# Mutating a nanobody against aminoglycoside 3'-phosphotransferase

The target was an aminoglycoside 3'-phosphotransferase from Pseudomonadota, a type of bacterial enzyme that inactivates aminoglycoside antibiotics by phosphorylating them.

Target sequence: MNDPVLAALDLPQALRQQLRDYRSRQDELGRSTANVHLLDHPEQEPLVLKVEPQSPVGELADEAARLRWLRQQNLACPEVLAFEIAPEHSFLLMTRLTGQDLASAVGTLTPERIVDILASALKSMHAIDPASCPFDHRLEFRIEDARKRVEAGAVDEEDFDEEREGRTPQGVFEELLRLKPQSEDIVVTHGDACLPNFIADKDAFTGFIDCGRLGLADRHQDLALACWSIRYNLGEEWVAPFLATYGGPAIEEAKISYYRLLDEFF

The site on the target included a helical stretch from Glu59 to Gln72, the loop leading into it, and a strand from Phe83 to Ile85. It also took in the loop residues Pro134 and Phe135 and a second helical stretch from Phe141 to Ala152.

The binder was a nanobody of 117 residues, with three binding loops (CDR1, CDR2 and CDR3) on a supporting framework.

Starting sequence: EVQLVESGGGLVQPGRSLTLSCAASGFTIGNLYMGWYRQAPGKQRELVAAIVAPFTFYADSVKGRFTISRDNAKNSIYLQMNSLRPEDTALYYCAASRGGSSLPAYWGQGTQVTVSS

Modelled complex:
Amino acid sequence: MNDPVLAALDLPQALRQQLRDYRSRQDELGRSTANVHLLDHPEQEPLVLKVEPQSPVGELADEAARLRWLRQQNLACPEVLAFEIAPEHSFLLMTRLTGQDLASAVGTLTPERIVDILASALKSMHAIDPASCPFDHRLEFRIEDARKRVEAGAVDEEDFDEEREGRTPQGVFEELLRLKPQSEDIVVTHGDACLPNFIADKDAFTGFIDCGRLGLADRHQDLALACWSIRYNLGEEWVAPFLATYGGPAIEEAKISYYRLLDEFF
Amino acid sequence: EVQLVESGGGLVQPGRSLTLSCAASGFTIGNLYMGWYRQAPGKQRELVAAIVAPFTFYADSVKGRFTISRDNAKNSIYLQMNSLRPEDTALYYCAASRGGSSLPAYWGQGTQVTVSS
Repeated sequence: MNDPVLAALDLPQALRQQLRDYRSRQDELGRSTANVHLLDHPEQEPLVLKVEPQSPVGELADEAARLRWLRQQNLACPEVLAFEIAPEHSFLLMTRLTGQDLASAVGTLTPERIVDILASALKSMHAIDPASCPFDHRLEFRIEDARKRVEAGAVDEEDFDEEREGRTPQGVFEELLRLKPQSEDIVVTHGDACLPNFIADKDAFTGFIDCGRLGLADRHQDLALACWSIRYNLGEEWVAPFLATYGGPAIEEAKISYYRLLDEFF
Repeated sequence: EVQLVESGGGLVQPGRSLTLSCAASGFTIGNLYMGWYRQAPGKQRELVAAIVAPFTFYADSVKGRFTISRDNAKNSIYLQMNSLRPEDTALYYCAASRGGSSLPAYWGQGTQVTVSS
């Protein structure tokens, strides 16, 4: 192992041999518990290695399963090359998509093009036959997960949207229960549909990343995060064009607000 | 009431085999995340094997020796443990999520596996 960062990890022997001549740099923009290493080689394709500490609550198996499933659906995403559970860490090795994420593409692509790529990518995912998807993220399960995070003190109230500033996680959770929609418009959702999780090379979509939350949920789960991410990166004026390009007779503003509220717990 | 009940543990000699069972009640396991964890004395609990439908995952220390399986008709999962070693001695737990994530919502009480001469 020639890279000192990789040499310090408890990588299984097969991964150490495969990555011997790769150089790593750490992706510094995540809020995930997993460390993301971007891997480059002078002659071989670039890779991504995700590393998380061993824990009863690990996320990389979820991502590996979703990526493998998405490839079976013929949607563009990284290929899982290896998933390893070692004594101190779990490791997920995957191919690296060509291009840059849509948040980083601001200034390189026009806002119109970014919105078009995002809307088209989400339409493709939401068009997958929901009967084929084994991952169930329906609202009852998401509410229960949110409850557990509140009880565990895992919700960061400092990350709340401005409209909820100063409120407690428990108070916001009570609102979540009160405002629960009566029905769900179930599709296969990305689960974390913000601009950093969509990759494009120039103006061509190359795939979805960070798919560990993919599963069956109301389409508004993805639309809410997409709208939030558009506001943050492009400005409010691009939300309506995004929703118009995504299209669909069942877009409900109350659900956009509700699923943004739900996301505050994660 | 949701319950997970493990069985099949015991004392065995090195190189022998055991099958652990985990029967679920109060919910249908279907395609849910299910996992086997273990905790040896003085150590942290660790994942041994998981089903994140339709895929299976194994800790490196048990690959090729242990097999996780699911039987939806019996609403159960199993852990076939072959070529047992003293370091496999631990309390083995079954875990399940309620939804599609691997976040455990339910845990069994555990079944002891002891591997010694």

All structures and binding changes described here were computed predictions, not measurements. Each mutant was built from and compared with the parent sequence, meaning the best design at that point. Residues were numbered sequentially along each chain, not by an antibody scheme.

1. With p.Arg98His in place in CDR3, predicted binding rose. The arginine had rested against the target's Phe141. Histidine kept that contact, added packing against Glu144 and Lys148 on the same target helix, and formed a hydrogen bond to its Asp145. A compact, mostly neutral ring may have suited this mix of charges better than a long, positive side chain. The mutation was carried forward.

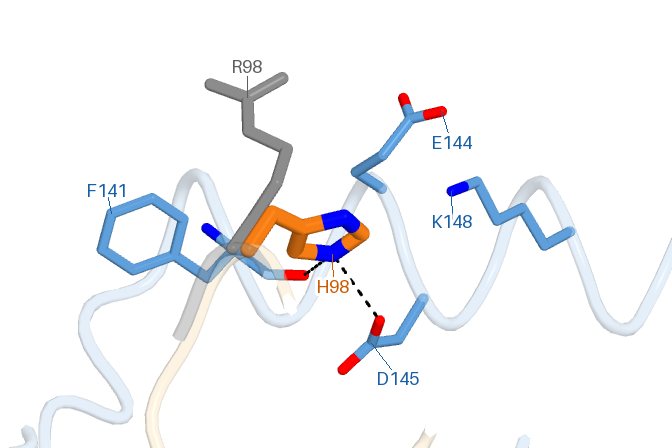
The p.Arg98His mutation, with the old side chain in gray, the new one in orange, and target residues Phe141, Glu144, Asp145 and Lys148 in blue. Here and below, any dashes link polar atoms that lie close in one sampled model; the description keeps to bonds found in a majority of the models.

2. Under p.Phe57Arg in CDR2, predicted affinity for the target went down sharply. Phenylalanine had covered a hydrophobic patch formed by the target's Ala61, Ala64, Ala65 and Phe83. The mutant could not be placed reliably on the target, so its contacts were unknown. A likely explanation was the cost of burying a charge against a surface that could not replace the surrounding water. The parent sequence was kept.

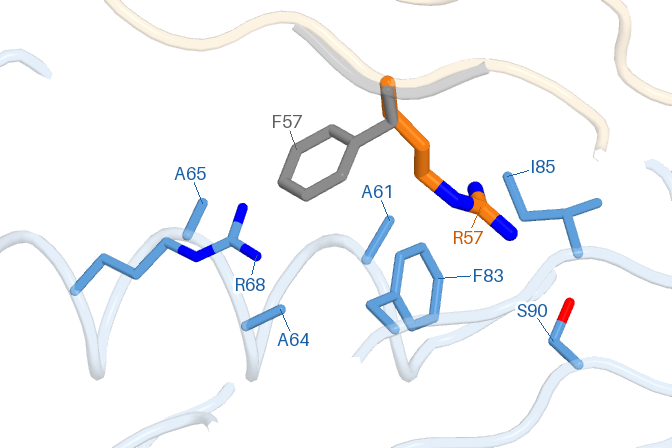
The p.Phe57Arg mutant laid onto the earlier design's pose, near target residues Ala61, Ala64, Ala65 and Phe83.

3. Of the two, the parent sequence and the p.Phe57Leu mutant, the better predicted binder was the parent. Leucine still reached the target's Ala61 and Phe83 but lost Ala64 and Ala65. In the binder's framework, Asp60 gave up packing and a hydrogen bond with the target's Ile85, while Leu47 gained contact with it. Hydrophobicity alone seemed insufficient, perhaps because leucine could not cover as much of the helix as a flat ring. The binder retained Phe57.

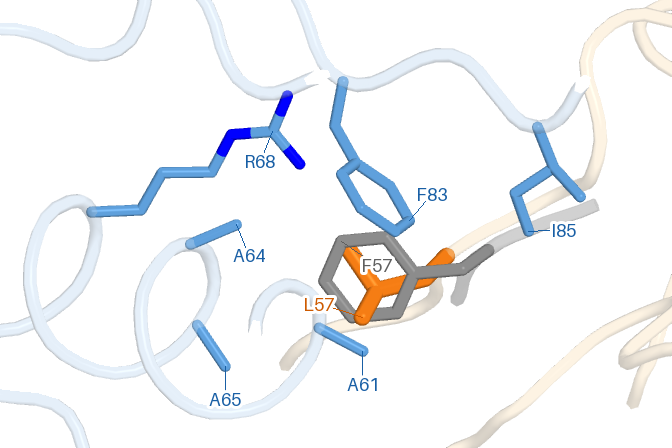
The p.Phe57Leu mutation beside target residues Ala61, Ala64, Ala65, Phe83 and Ile85.

4. The complex formed by the target and the binder bearing p.Phe55Ile, p.His98Asp and p.Ser102Val was predicted to be far looser than with the parent sequence. In CDR2, Phe55 had lain against the target's Ala65, Arg68 and Trp69. In CDR3, His98 had hydrogen-bonded to the target's Asp145, and Ser102 to the target's Asp62 and Gly58 backbone. No dependable structure of the mutant complex emerged. Isoleucine removed a ring, aspartate risked repulsion from nearby acids, and valine lacked serine's hydroxyl, but the blame could not be divided among them. All three were dropped.

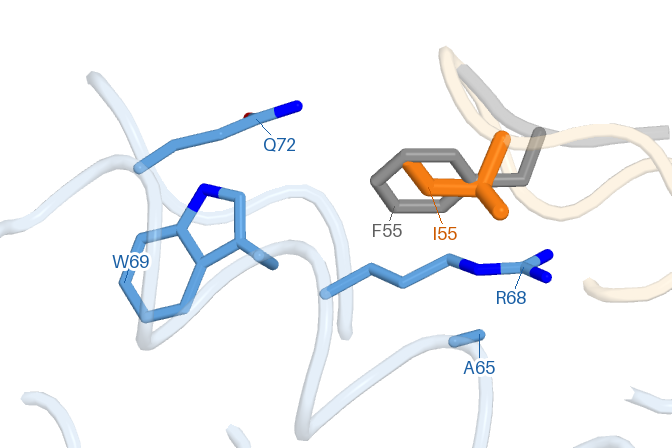
The p.Phe55Ile mutation with target residues Ala65, Arg68, Trp69 and Gln72.

5. With p.Phe55Ala alone in place, predicted binding fell steeply. The mutation removed the ring that had met the target's Ala65, Arg68 and Trp69, and the binder's position on the target became uncertain. Because alanine left only a methyl group, the result suggested that the ring's packing was one of the main supports of the interface. The parent sequence stood.

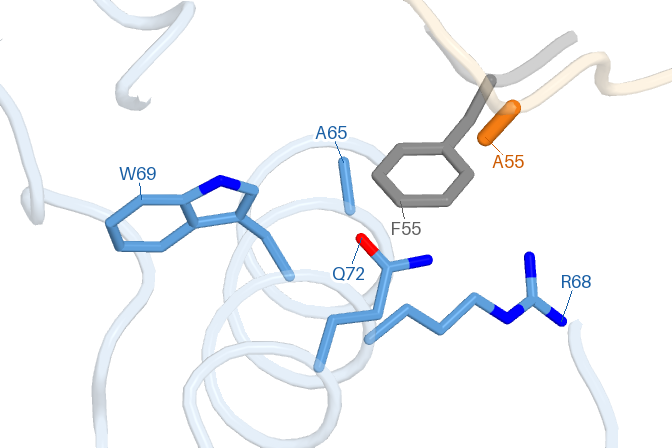
The p.Phe55Ala mutation facing target residues Ala65, Arg68, Trp69 and Gln72.

6. Under p.Val52Ile, p.His98Arg and p.Ala105Leu together, computed affinity went down by a wide margin. In the parent, CDR2's Val52 had contacted the target's Ala65, while CDR3's His98 had engaged the helix around the target's Asp145 and its Ala105 had only grazed the target's Lys148. The mutant gave no trustworthy arrangement to compare. Restoring arginine undid an earlier gain, and leucine may have crowded the same helix, but no single mutation could be held responsible. The set was discarded.

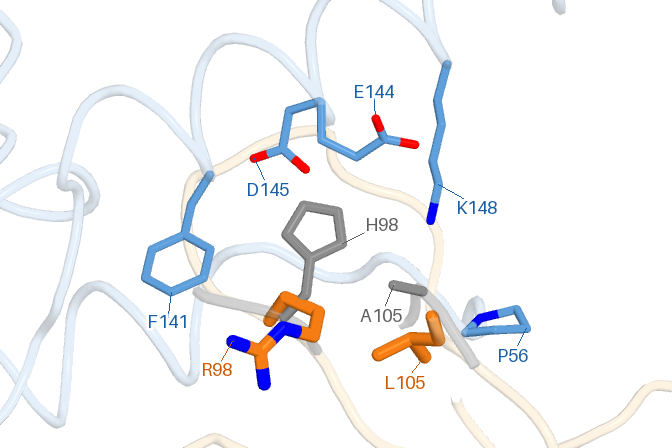
The p.His98Arg and p.Ala105Leu mutations laid onto the earlier design's pose, with target residues Pro56, Phe141, Glu144, Asp145 and Lys148.

7. Between the parent sequence and the CDR2 mutant p.Ala53Tyr, the parent was expected to bind better. Alanine had just brushed the target's Pro134 and Phe135, and tyrosine packed against both. However, the binder's Val52 lost the target's Ala65, and the binder's Asp60 lost packing with the target's Glu84 and a hydrogen bond to its Ile85 backbone. The large ring may have won its local contacts by nudging other parts of the binder out of place. Alanine stayed.

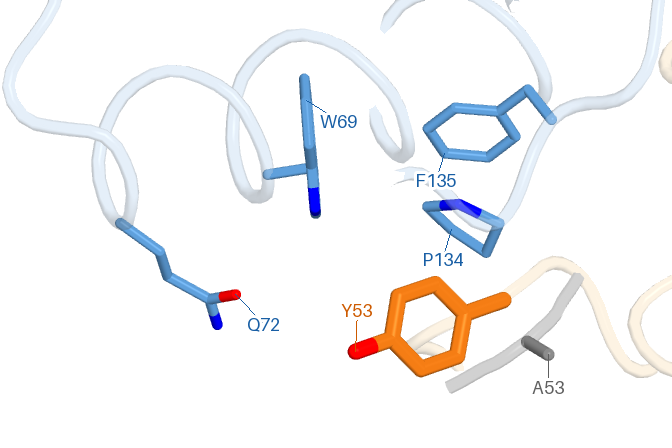
The p.Ala53Tyr mutation among target residues Trp69, Gln72, Pro134 and Phe135.

8. The complex with the binder bearing only p.Val52Ile was predicted to be tighter than with the parent sequence. Valine had packed against the target's Ala65, whereas isoleucine, one carbon larger, reached its Ala61 too. It probably filled a little spare room over the alanine-rich helix while keeping valine's branched, hydrophobic character. This also suggested that the loss in mutant 6 came from the other mutations or from the combination. Ile52 joined the parent sequence.

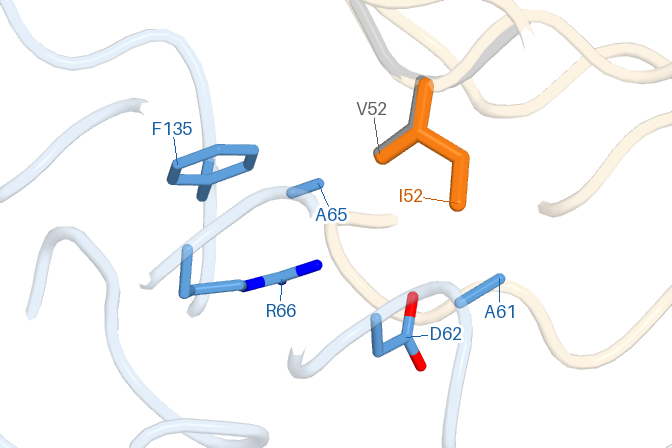
The p.Val52Ile mutation with target residues Ala61, Asp62, Ala65, Arg66 and Phe135.

9. With p.Pro54Glu in CDR2 and p.Gly99Ser and p.Pro104Ser in CDR3, modelled binding rose. The binder's Pro54 had only skimmed the target's Pro134, but glutamate hydrogen-bonded to the target's Gln72. At binder position 104, packing against the target's Pro56 gave way to a hydrogen bond with its Asp145. Binder position 99 made only glancing contacts before and after. The whole nanobody also shifted: its Leu47, Ala53 and Phe57 gained packing, while its Gly100 and Ser102 lost backbone hydrogen bonds. The new polar contacts or the new seating could have explained the gain, so no one mutation earned the credit. All three were carried forward.

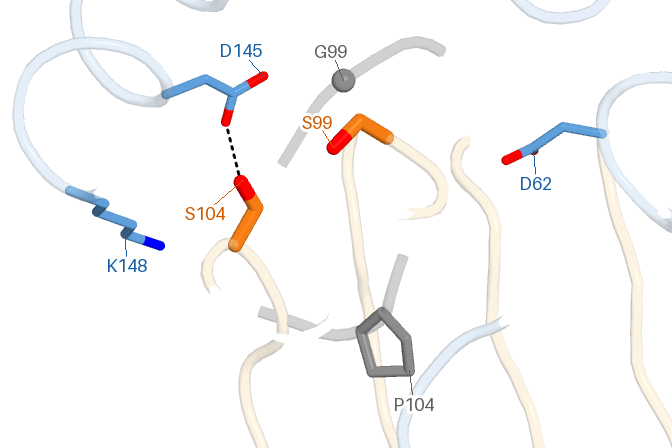
The p.Pro104Ser and p.Gly99Ser mutations, with the old binder laid onto the new pose, near target residues Asp62, Asp145 and Lys148.

10. Under p.Phe55Tyr, predicted affinity held roughly steady. Tyrosine preserved the ring's contacts with the target's Ala65, Arg68 and Trp69, and added hydrogen bonds to the target's Gln72 and Trp69 backbone. Those bonds may only have repaid the cost of taking the hydroxyl out of water. With no clear advantage for tyrosine, the parent sequence kept Phe55.

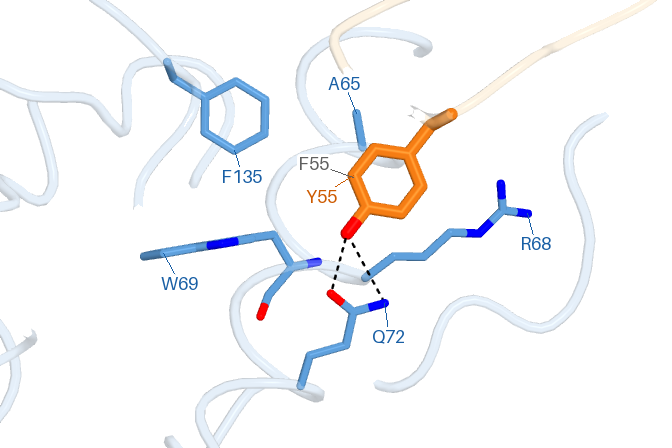
The p.Phe55Tyr mutation beside target residues Ala65, Arg68, Trp69 and Gln72.

11. Of the parent sequence and the CDR3 mutant carrying p.Gly100Ala, p.Ser101Asn and p.Ser102Asp, the better predicted binder was the parent. Alanine kept glycine's backbone hydrogen bond to the target's Asp62. Both serines had made faint contact with the target's Val57; now the asparagine packed against the target's Glu59, and the aspartate sat close to its Asp145. Repulsion between the two aspartates was a plausible cause, although that mutation was not tested alone. None of the three was kept.

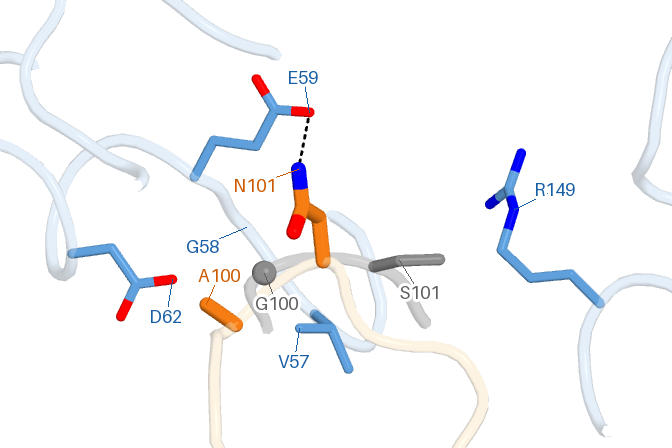
The p.Gly100Ala and p.Ser101Asn mutations with target residues Val57, Gly58, Glu59, Asp62 and Arg149.

12. The complex formed with the binder bearing p.Gly100His was predicted to be about as tight as with the parent sequence. Glycine had bonded to the target's Asp62 through its backbone. Histidine also hydrogen-bonded to that residue and packed against the target's Val57 and Glu59. Elsewhere, the binder gained packing through Tyr33, Leu47 and Ser101 but lost hydrogen bonds from Tyr37, Asp60 and Ser104. The gains and losses apparently cancelled, and glycine remained.

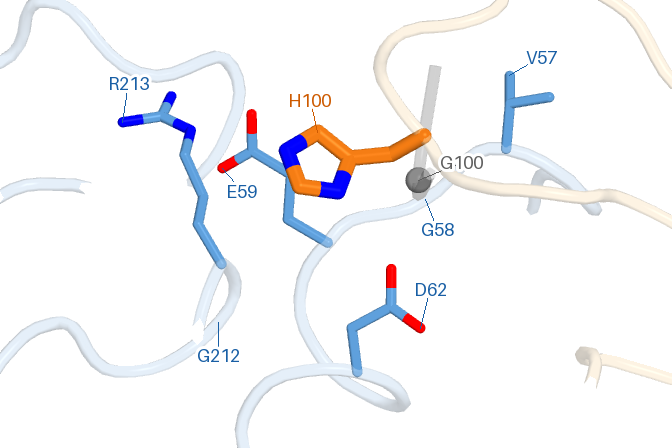
The p.Gly100His mutation near target residues Val57, Gly58, Glu59 and Asp62.

13. With p.Phe57Gln in place, computed binding fell a long way. Glutamine held on to the target's Ala61 and Phe83 but lost Ala64 and Ala65, just as leucine had. Those contacts therefore did not explain why this loss was larger. The extra penalty probably came from setting a polar amide on a hydrophobic patch, in line with the arginine result. The mutation was rejected.

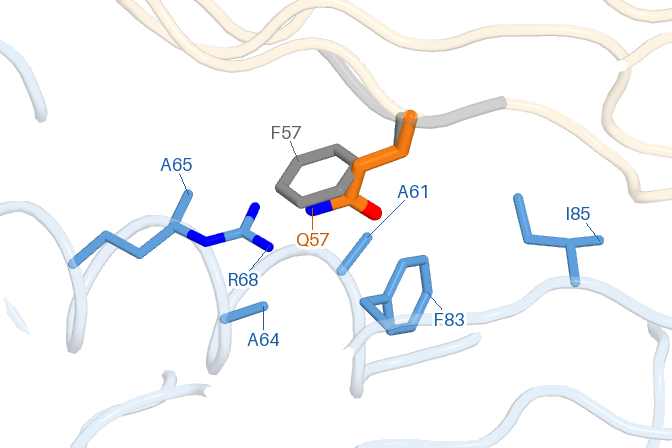
The p.Phe57Gln mutation facing target residues Ala61, Ala64, Ala65 and Phe83.

14. Under p.Tyr33Leu in CDR1, expected affinity stayed about level. Leucine packed against the target's Val57, as tyrosine had. The binder's Tyr37 lost its hydrogen bond to the target's Pro56 backbone, and the binder's Ile52 lost the target's Ala61, at no evident cost. An aromatic ring seemed optional for this contact, but the parent sequence was left unchanged.

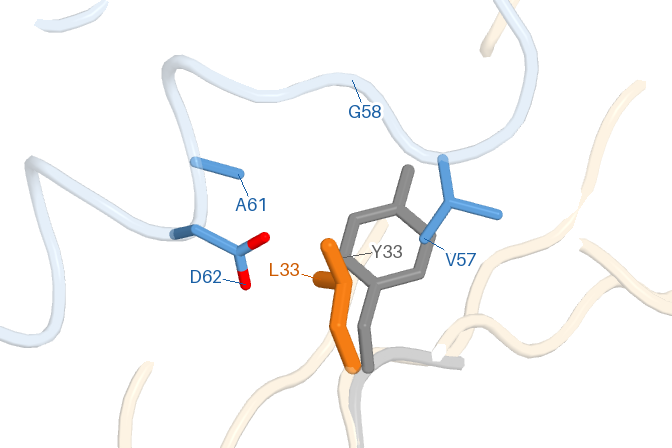
The p.Tyr33Leu mutation with target residues Val57, Gly58, Ala61 and Asp62.

15. Of the parent sequence and the p.Phe55Leu mutant, the parent was predicted to be the better binder by far. Leucine still touched the target's Ala65 and Arg68 but no longer reached its Trp69, and the binder's neighboring Glu54 lost its hydrogen bond to the target's Gln72. Taken with the tolerated tyrosine and the costly alanine, this pointed to a need for an aromatic ring that could reach the tryptophan. Phenylalanine was retained.

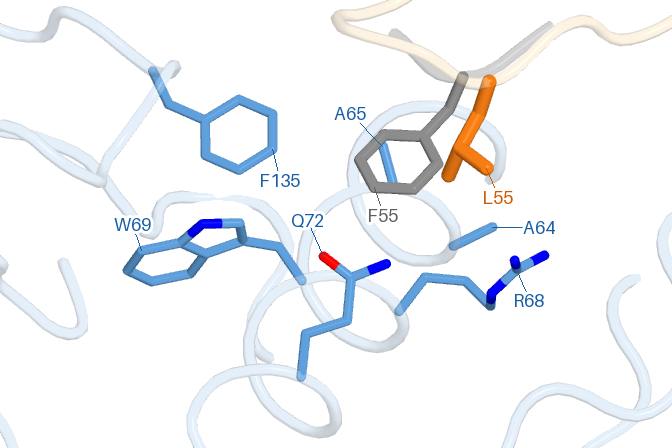
The p.Phe55Leu mutation among target residues Ala65, Arg68, Trp69 and Gln72.

16. The complex between the target and the binder bearing p.Ser97Trp in CDR3 was predicted to be looser than with the parent sequence. Serine had made no consistent contact, whereas tryptophan packed against the target's Val57. The binder's Tyr33 and Ala53 also gained contacts, while its Asn31 lost the target's Pro134. These changes, mostly additions, did not explain the decline, though such a bulky residue may have strained the loop. The mutation was not kept.

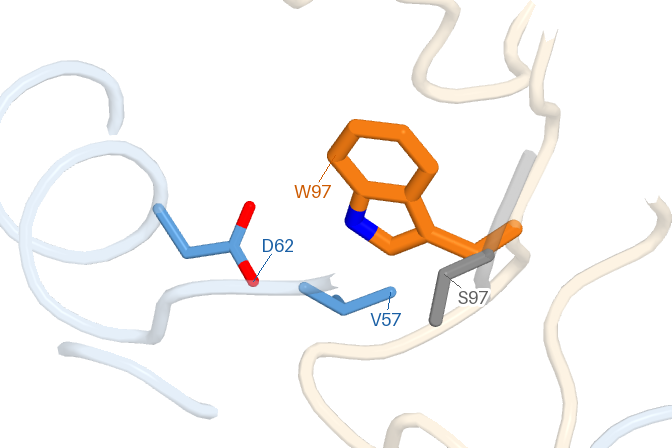
The p.Ser97Trp mutation beside target residues Val57 and Asp62.

The best design overall was mutant 9, which differed from the start by p.Val52Ile, p.Pro54Glu, p.Arg98His, p.Gly99Ser and p.Pro104Ser. It was predicted to bind far better than the starting nanobody, and its interface was modelled with confidence.

Final sequence: EVQLVESGGGLVQPGRSLTLSCAASGFTIGNLYMGWYRQAPGKQRELVAAIIAEFTFYADSVKGRFTISRDNAKNSIYLQMNSLRPEDTALYYCAASHSGSSLSAYWGQGTQVTVSS

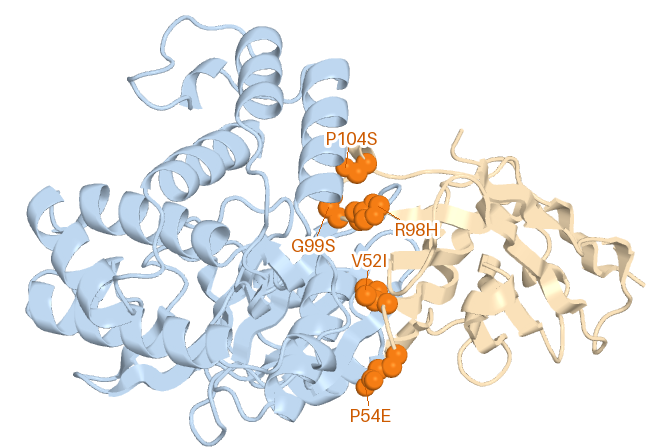
The whole final complex, with the target in pale blue, the binder in pale orange, and side chains that differ from the start as orange spheres.

Above all, the predictions favored a hydrophobic CDR2 face against the target's alanine-rich helix. Binder position 55 needed an aromatic ring, phenylalanine or tyrosine, reaching the target's Trp69. Position 57 did best with phenylalanine spanning the target's alanines and Phe83, and position 52 did better with isoleucine than valine. The binder's framework also took part, with Tyr37 on the target's Pro56, Asp60 bonded backbone to backbone with the target's Ile85, and Lys63 in a salt bridge with the target's Glu84, though none of these was mutated.

Around that core, the predictions favored polar side chains on the binder. Histidine beat arginine at position 98, beside the target's Phe141. Glu54, Ser99 and Ser104 helped as a set, with hydrogen bonds to the target's Gln72 and Asp145. The changes to avoid were smaller or nonaromatic residues at binder positions 55 and 57, large rings at 53 and 97 even when they added contacts, and, less certainly, acidic residues close to the target's Asp145.